Redesigning a minibinder against a barstar family protein

The target, a barstar family protein from Oleidesulfovibrio: MKDRQLLLFTDSSVHFCSKQSDIRDRYAESKVMETSFANVKSKLDLMIEIEKVMQFPDYFGRNWDALEECMQDMKWLPAKHYILIIHDAEDCWKNIPEVVYTLIEIWVDSALYWRKRETAFHLVFTV

The starting binder, 65 residues long: MSLRERIVKLLIRLFKKQYKDYADEISDEELEEIIREVLDKLNLEDINIQEALEMVFEKFLERKQ

Here is the predicted structure of the unmutated complex.
């Protein structure tokens, strides 16, 4: 009980977790967004995949500033807390690492934004 | 790139971003040493990056004393 509740409120962050973890139990009461990066081979592929899984509106400009604005808005998908689960990212880390690191940095900034609003904003890479 | 190396490089970037006022007080080599010491004590297949970064910062502060 207490460990799950602490994860919801205090440590909105990036997490690496084995595929066999009970991820959903740790992030109860969260809107679960789940996708695979197996076919992501470029910055554009990543933007399109994020746009789809987070249901960004048609005005999304597919650049880093637009990504941050949308991640800090989310009014089209209202929820108490958010978790994005990304599977199969190994090739992205190998082939486009700077793109993955930039995504993570924007996620961390967005998590700080949401924490001030008492909303957890978790990113999980399964390994 | 191994999971460990992904996390090392991630923590370097996040330290410089989140603790930018302190980034000039440590070389990349010293920061990497601290990070690897912290990661040696953690299970990298179940790791919260913000918690790891806080452990890195606390160890950095210990070295500055």
């Amino acid at each position: 009980m207490k460990d799950r509740q602490l994860l919801l409120f205090t440590d909105s962050s990036v997490h690496f977790c084995s595929k066999q973890s009970d991820i959903r139990d740790r992030y109860a009461e969260s809107k679960v967004m789940e996708t695979s990066f197996a076919n992501v081979k470029s910055k554009l592929d990543l933007m399109i995949e994020i746009e789809k899984v987070m249901q960004f509106p048609d005005y999304f400009g597919r650049n880093w500033d637009a990504l941050e604005e949308c991640m800090q808005d989310m009014k089209w998908l209202p929820a108490k807390h958010y978790i994005l689960i990304i599977h199969d990212a190994e090739d992205c880390w190998k082939n486009i690492p700077e793109v993955v690191y930039t995504l993570i940095e924007i996620w961390v900034d967005s998590a700080l934004y949401w924490r001030k609003r008492e909303t957890a904003f978790h990113l999980v890479f399964t390994v | 790139m191994s999971l460990r190396e992904r996390i090392v490089k991630l923590l370097i970037r996040l330290f410089k971003k989140q603790y930018k006022d302190y980034a000039d007080e440590i070389s990349d080599e010293e920061l990497e040493e601290i990070i690897r010491e912290v990661l040696d004590k953690l299970n990298l297949e179940d790791i919260n990056i913000q918690e790891a970064l806080e452990m890195v910062f606390e160890k950095f502060l210990e070295r500055k004393q």

The site on the target combines a strand around Phe16 with a helical surface bearing aromatic Trp93 and Tyr101 and acidic Glu98, Glu105 and Asp109. The binder lays its first helix across this surface, while its residues 45 to 49 form backbone hydrogen bonds with the target strand. All structures and binding effects here, however believable, are computed rather than measured.

Each design makes one mutation in the current lead, initially the starting binder, and is compared with that lead.

Q: What happens when binder Tyr19 is changed to Leu?

A: Predicted binding is stronger, and this design becomes the current lead. The loop tyrosine has no lasting contact with the target, whereas leucine meets target Leu7. Binder Glu54 also reaches Leu7, binder Phe57 touches target Asp3, and binder Glu45 gains a hydrogen bond to target Ser18. A smaller, nonpolar side chain may help this edge of the binder settle against the target's first helix.

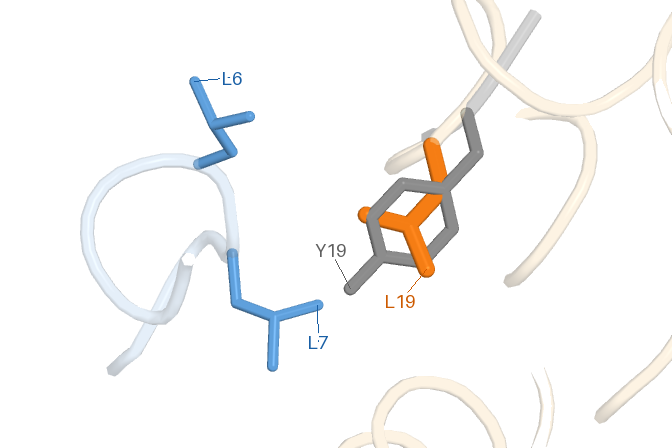
Binder Tyr19 to Leu near target Leu6 and Leu7, with the old side chain gray, the new one orange and target residues blue. The close-ups each come from a single predicted structure, whose polar contacts are dashed; the description keeps to bonds found in a majority of the models.

Q: What does Asp21 to Glu do in the binder's second helix?

A: It is predicted to be harmless but no help, so Asp21 stays. Neither acid holds a steady contact with the target. Binder Phe57 parts from target Asp3 and Leu7, while binder Gln50 picks up target Ser13.

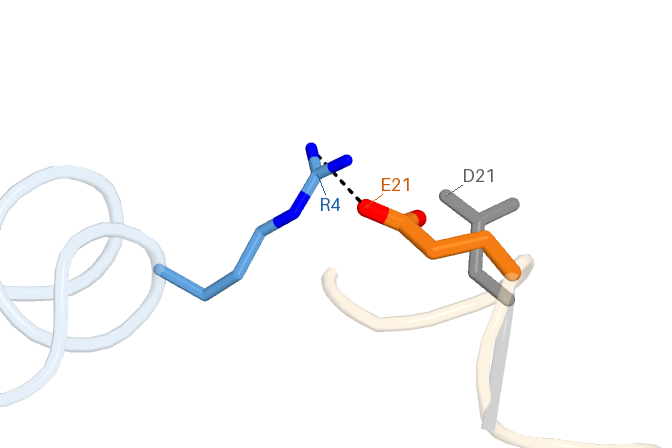
Binder Asp21 to Glu, shown with target Arg4.

Q: How does Leu14 to Met fare in the binder's first helix?

A: Predicted binding is weaker, and the mutation is dropped. Leucine only grazes target Glu105 and Val108, and methionine keeps no regular contact. Binder Arg6 and Lys9 also lose their hold on target Tyr101, so the branched leucine may help position the helix.

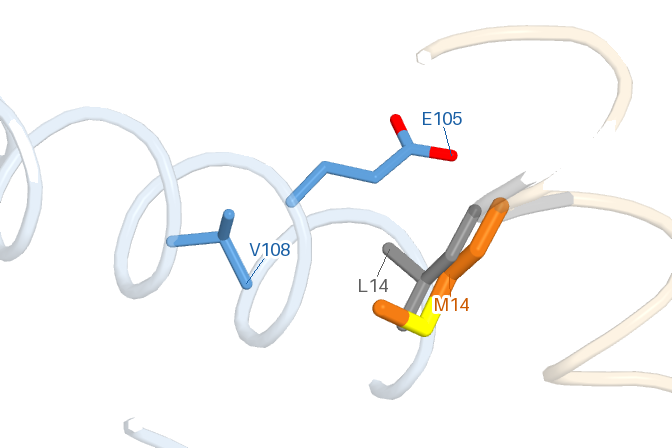
Binder Leu14 to Met beside target Glu105 and Val108.

Q: And Lys9 to Tyr, in the same binder helix?

A: This is predicted to destabilize the complex, so Lys9 remains. Lysine lies against target Tyr101, but the new ring finds no stable partner. Farther away, binder Leu19 and Glu54 let go of target Leu7. A flexible, positive side chain probably suits this acidic neighborhood better.

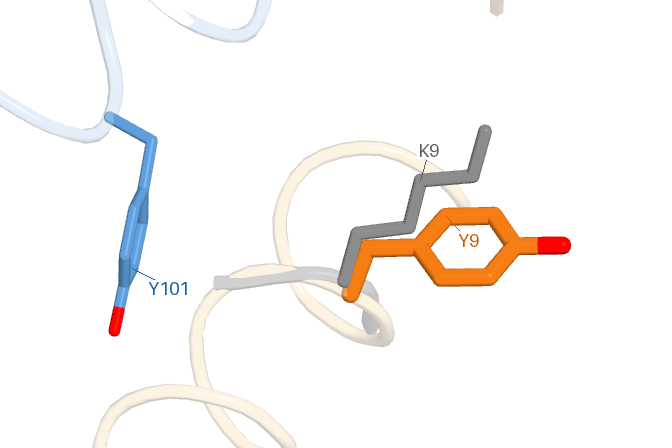
Binder Lys9 to Tyr beside target Tyr101.

Q: What follows from reversing a charge with binder Glu54 to Lys?

A: Predicted binding is about the same, and the lead is unchanged. Glutamate touches target Leu7, while lysine touches target Phe9. Binder Leu19 and Phe57 likewise move from Leu7 to Phe9, apparently trading one nonpolar partner for another.

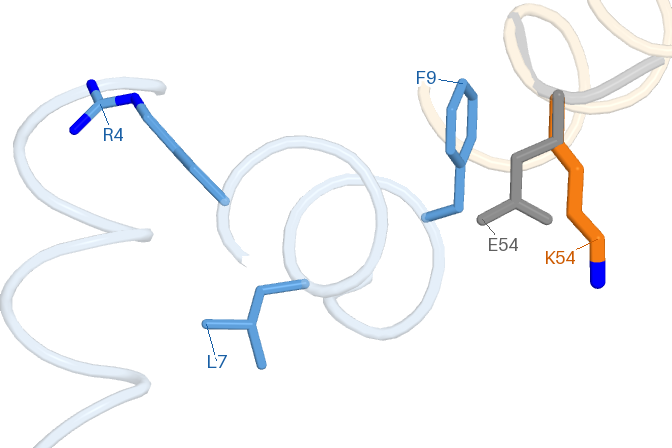
Binder Glu54 to Lys with target Arg4, Leu7 and Phe9.

Q: What about shortening binder Glu58 to Asp?

A: The mutation is predicted to be neutral and is not kept. Aspartate gives up the packing against target Arg4 but preserves the salt bridge to it, which may be all this position needs.

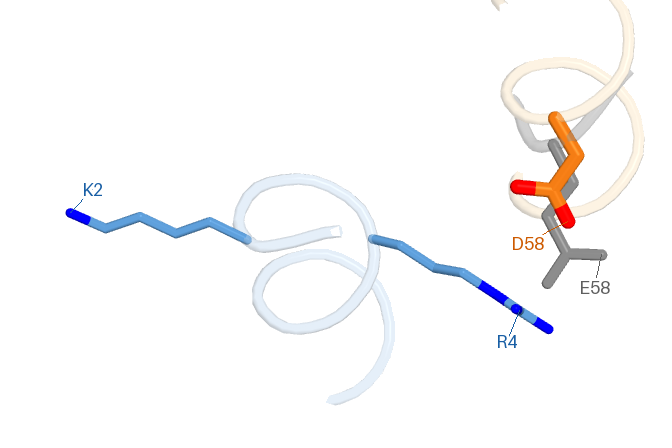
Binder Glu58 to Asp near target Lys2 and Arg4.

Q: How does the binder respond to Lys16 to Tyr?

A: Predicted binding hardly moves, so Lys16 stays. Neither side chain engages the target. Elsewhere, binder Arg6 gains a salt bridge to target Glu90, while binder Leu19 and Glu54 lose target Leu7.

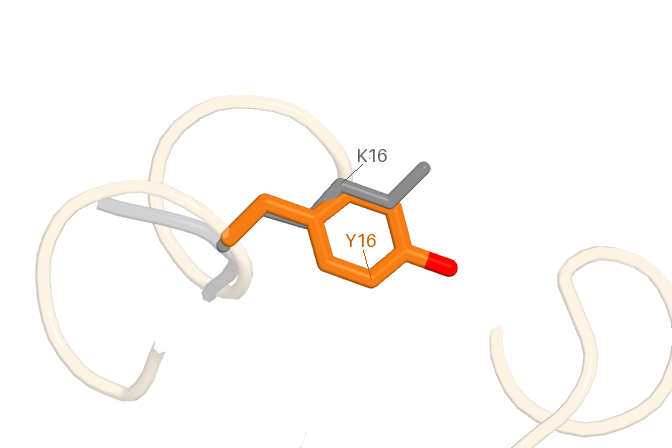
Binder Lys16 to Tyr, with no target residue near enough to draw.

Q: What is the effect of Ile47 to Gln in the binder's strand?

A: It is predicted to be harmful and is discarded. Both residues make the backbone hydrogen bond to target Phe16, but only isoleucine also presses against that residue. Polar glutamine is probably a poor cover for the aromatic ring, and a new hydrogen bond from binder Asn48 to target Ser12 does not compensate.

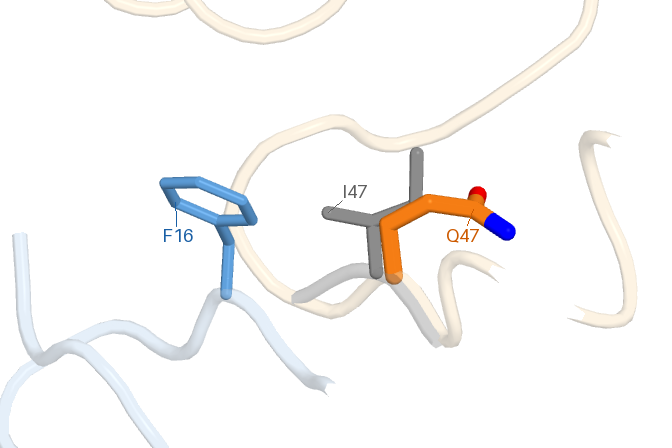
Binder Ile47 to Gln beside target Phe16.

Q: What comes of Leu3 to Tyr, at the start of the binder's first helix?

A: The mutation is predicted to stabilize the complex, and the current lead now carries Tyr3 and Leu19. Tyrosine keeps leucine's contacts with target Phe16 and Val127 and extends to target Trp93. Binder Ile7 also reaches Trp93, and binder Arg6 meets target Lys94, although binder Glu45 loses touch with target Val127. The larger ring plausibly fills out the nonpolar patch between the target's aromatic residues.

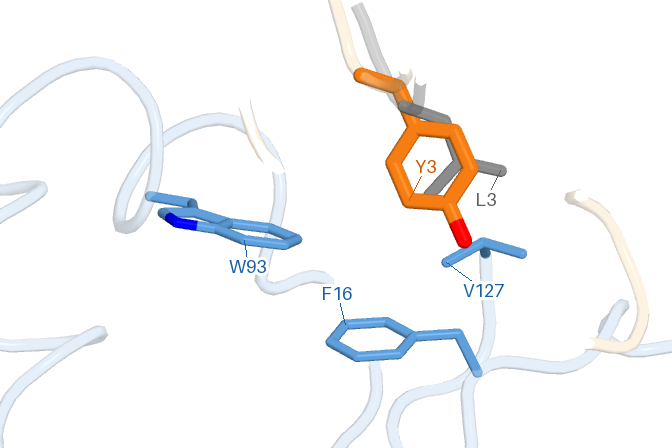
Binder Leu3 to Tyr among target Phe16, Trp93 and Val127.

Q: How does binder Leu10 to Met compare with this lead?

A: Predicted binding is weaker, so Leu10 is retained. Methionine keeps leucine's contacts with target Phe16, Tyr101 and Ile104 and even adds Trp93, so the contacts do not explain the result. Perhaps leucine fits more snugly, or the more flexible methionine costs more to hold still.

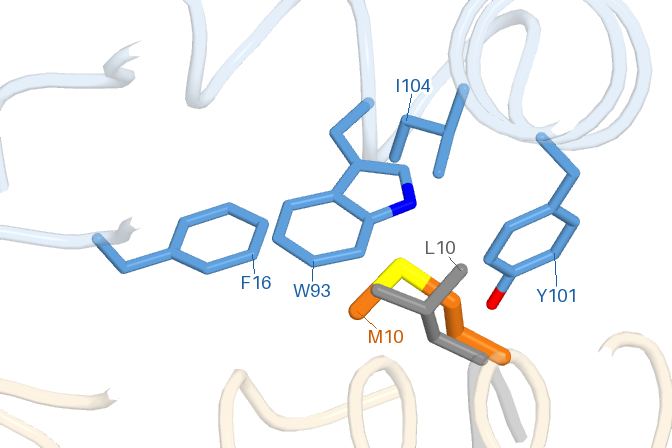
Binder Leu10 to Met among target Phe16, Trp93, Tyr101 and Ile104.

Q: What happens with binder Arg13 to Phe?

A: Predicted binding is much weaker, and the design is set aside. Both side chains rest on target Tyr101, but phenylalanine cannot replace arginine's salt bridges to target Glu98 and Glu105. Binder Lys9 loses its own bridge to Glu98, and binder Tyr3 comes away from target Trp93. Removing the positive charge between these acids is the likely cause.

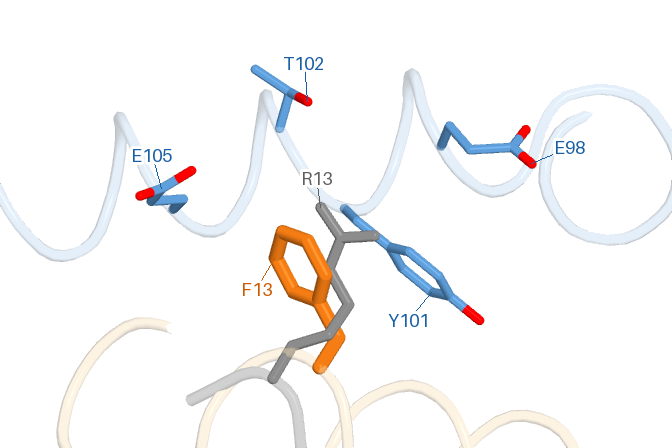
Binder Arg13 to Phe with target Glu98, Tyr101, Thr102 and Glu105.

Q: And binder Lys17 to Arg, one helical turn along?

A: This is predicted to be harmless, without a gain, and Lys17 stays. Arginine preserves the salt bridge to target Asp109 and adds one to target Glu105, which lysine merely touches. Either positive residue seems to serve.

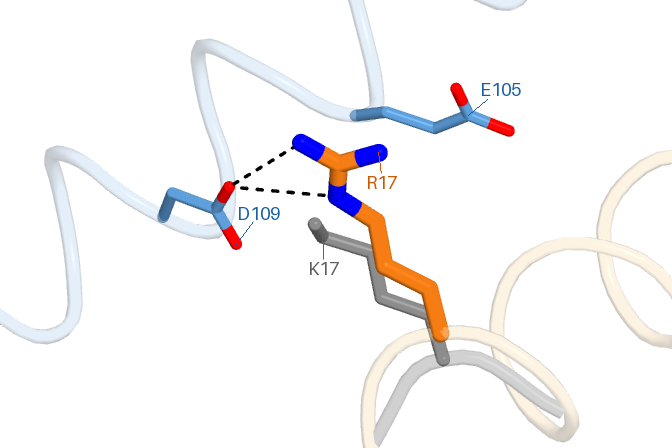
Binder Lys17 to Arg facing target Glu105 and Asp109.

Q: What does Gln50 to Met do in the binder's last helix?

A: It leaves predicted binding essentially level and is not adopted. Glutamine sits against target Leu7. Methionine instead touches target Phe9, Ser13 and Val108 and makes a backbone hydrogen bond to Ser13, while binder Leu19 loses Leu7. Contacts here seem to be rearranged rather than improved.

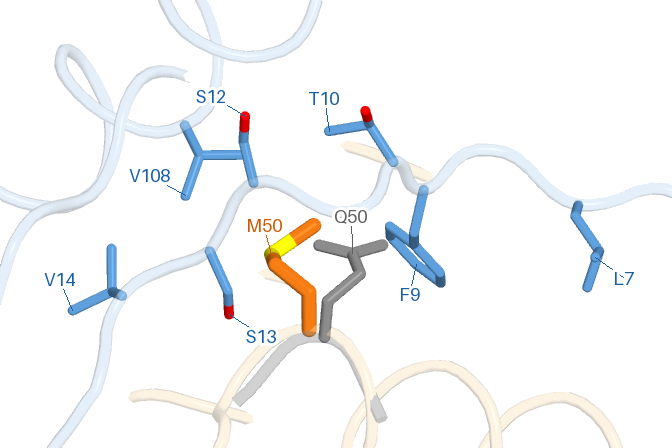
Binder Gln50 to Met with target Leu7, Phe9, Ser13 and Val108 among its neighbors.

Q: How does binder Glu54 to Thr turn out?

A: It is predicted to make little difference, so the lead stands. In this lead, glutamate touches target Leu7 and Leu8 and hydrogen bonds to the Leu8 backbone. The shorter threonine does none of this, suggesting that those contacts contribute little.

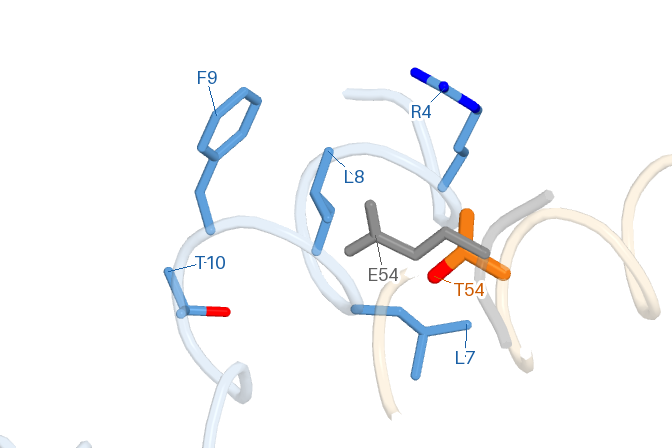
Binder Glu54 to Thr near target Arg4, Leu7, Leu8, Phe9 and Thr10.

Q: What about Asn48 to Trp in the binder's strand?

A: The predicted effect is neutral, and Asn48 is kept. Tryptophan retains asparagine's contact with target His15 and spreads to target Ser12 and His122. These fairly polar neighbors may offer a large ring little reward.

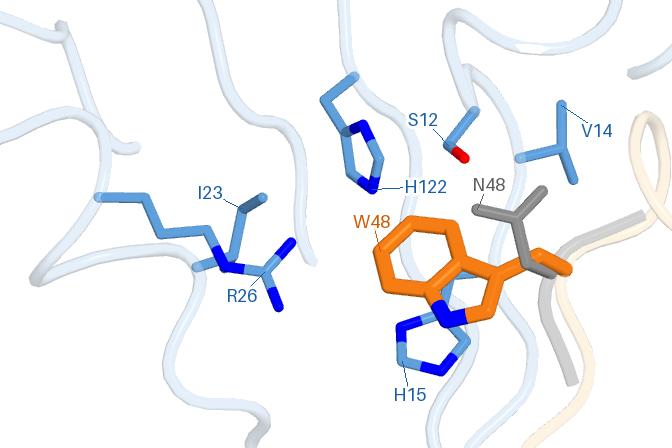
Binder Asn48 to Trp near target Ser12, His15 and His122.

Q: What results from binder Arg6 to His?

A: The mutation is predicted to be harmful and goes no further. Arginine lies along target Trp93 and Lys94, despite the like charge, and makes a backbone hydrogen bond to target Tyr101. Histidine touches target Trp93 and Pro97 and hydrogen bonds to Tyr101 and the Trp93 backbone. However, binder Tyr3 and Ile7 both lose Trp93, and binder Lys9 loses its bridge to target Glu98. The small polar ring may disturb the surrounding packing.

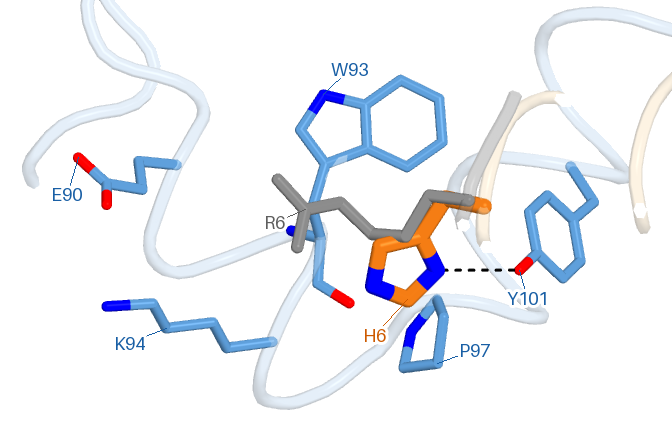
Binder Arg6 to His with target Glu90, Trp93, Lys94, Pro97 and Tyr101.

Q: And Arg6 to Phe at the same binder position?

A: Predicted binding is on a par with the lead, which keeps Arg6. Phenylalanine leaves target Lys94 and nestles among target Phe16, Trp93, Pro97, Val100, Tyr101 and Ile104. As with histidine, binder Ile7 loses Trp93 and binder Lys9 loses Glu98, but binder Tyr3 stays on Trp93. Broad nonpolar contact may offset the losses, so positive charge appears optional here.

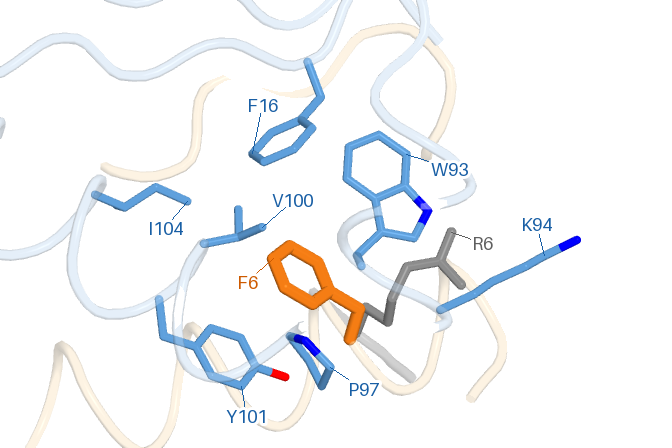
Binder Arg6 to Phe with target Phe16, Trp93, Pro97, Val100, Tyr101 and Ile104.

Q: What does binder Glu54 to Lys do now that Tyr3 is present?

A: Again it is predicted to be harmless, and again it is not carried forward. Lysine exchanges glutamate's contacts with target Leu7 and Leu8 for target Phe9, while binder Gln18 reaches target Arg4 and Leu8. With acidic, basic and neutral residues faring alike, position 54 looks permissive.

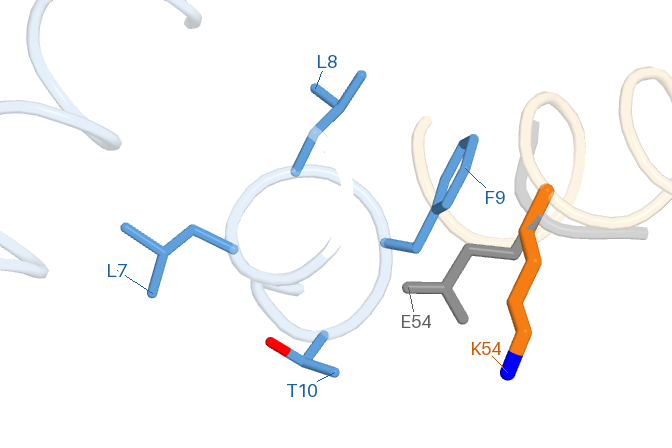
Binder Glu54 to Lys near target Leu7, Leu8, Phe9 and Thr10.

Q: What is the result of Glu45 to Tyr in the loop before the binder's strand?

A: Predicted binding is much as before, so Glu45 remains. Tyrosine adds contact with target Val127, but the hydrogen bond to target Ser18 runs between backbones and persists with either side chain.

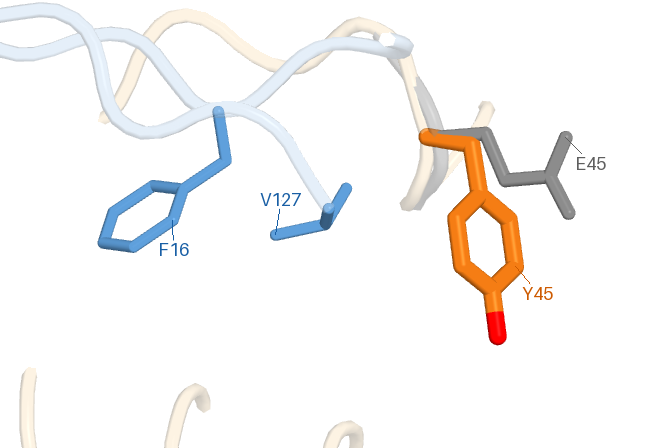
Binder Glu45 to Tyr near target Phe16 and Val127.

The best design overall carries Leu3 to Tyr and Tyr19 to Leu. It has a confidently modelled interface and stronger predicted binding than the starting binder.

Its sequence is: MSYRERIVKLLIRLFKKQLKDYADEISDEELEEIIREVLDKLNLEDINIQEALEMVFEKFLERKQ

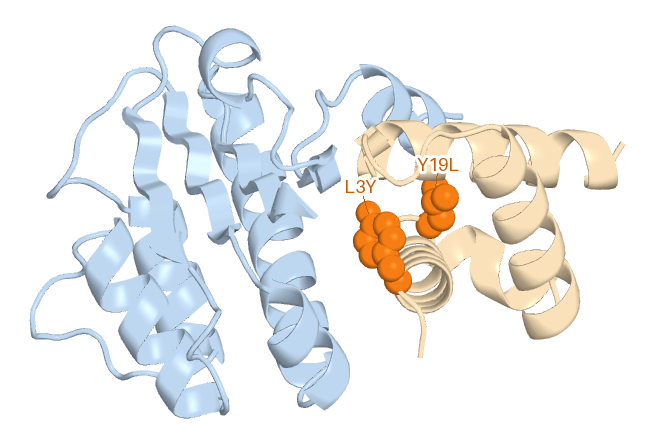
The final complex, with the target pale blue, the binder pale orange and the side chains that differ from the start as orange spheres.

Q: What does this target want from a binder?

A: The predictions favor nonpolar cover for target Phe16, Trp93, Tyr101 and Ile104, supplied by an aromatic Tyr3 and branched Ile7, Leu10 and Ile47 on the binder. They also favor positive side chains facing target Glu98, Glu105 and Asp109: above all binder Arg13, together with Lys9 and either lysine or arginine at 17. Backbone bonds from binder residues 45, 47 and 49 secure the target strand. Leucine beats tyrosine at binder position 19, although its contact with target Leu7 often vanishes without a predicted penalty.

The mutations to avoid, on these predictions, are aromatic replacements for binder Arg13 or Lys9, polar glutamine at 47, methionine at 10 or 14, and histidine at 6, where arginine or phenylalanine serves. Binder positions 16, 21, 45, 48, 50, 54 and 58 tolerate the substitutions tried, and extra contacts alone do not ensure stronger predicted binding.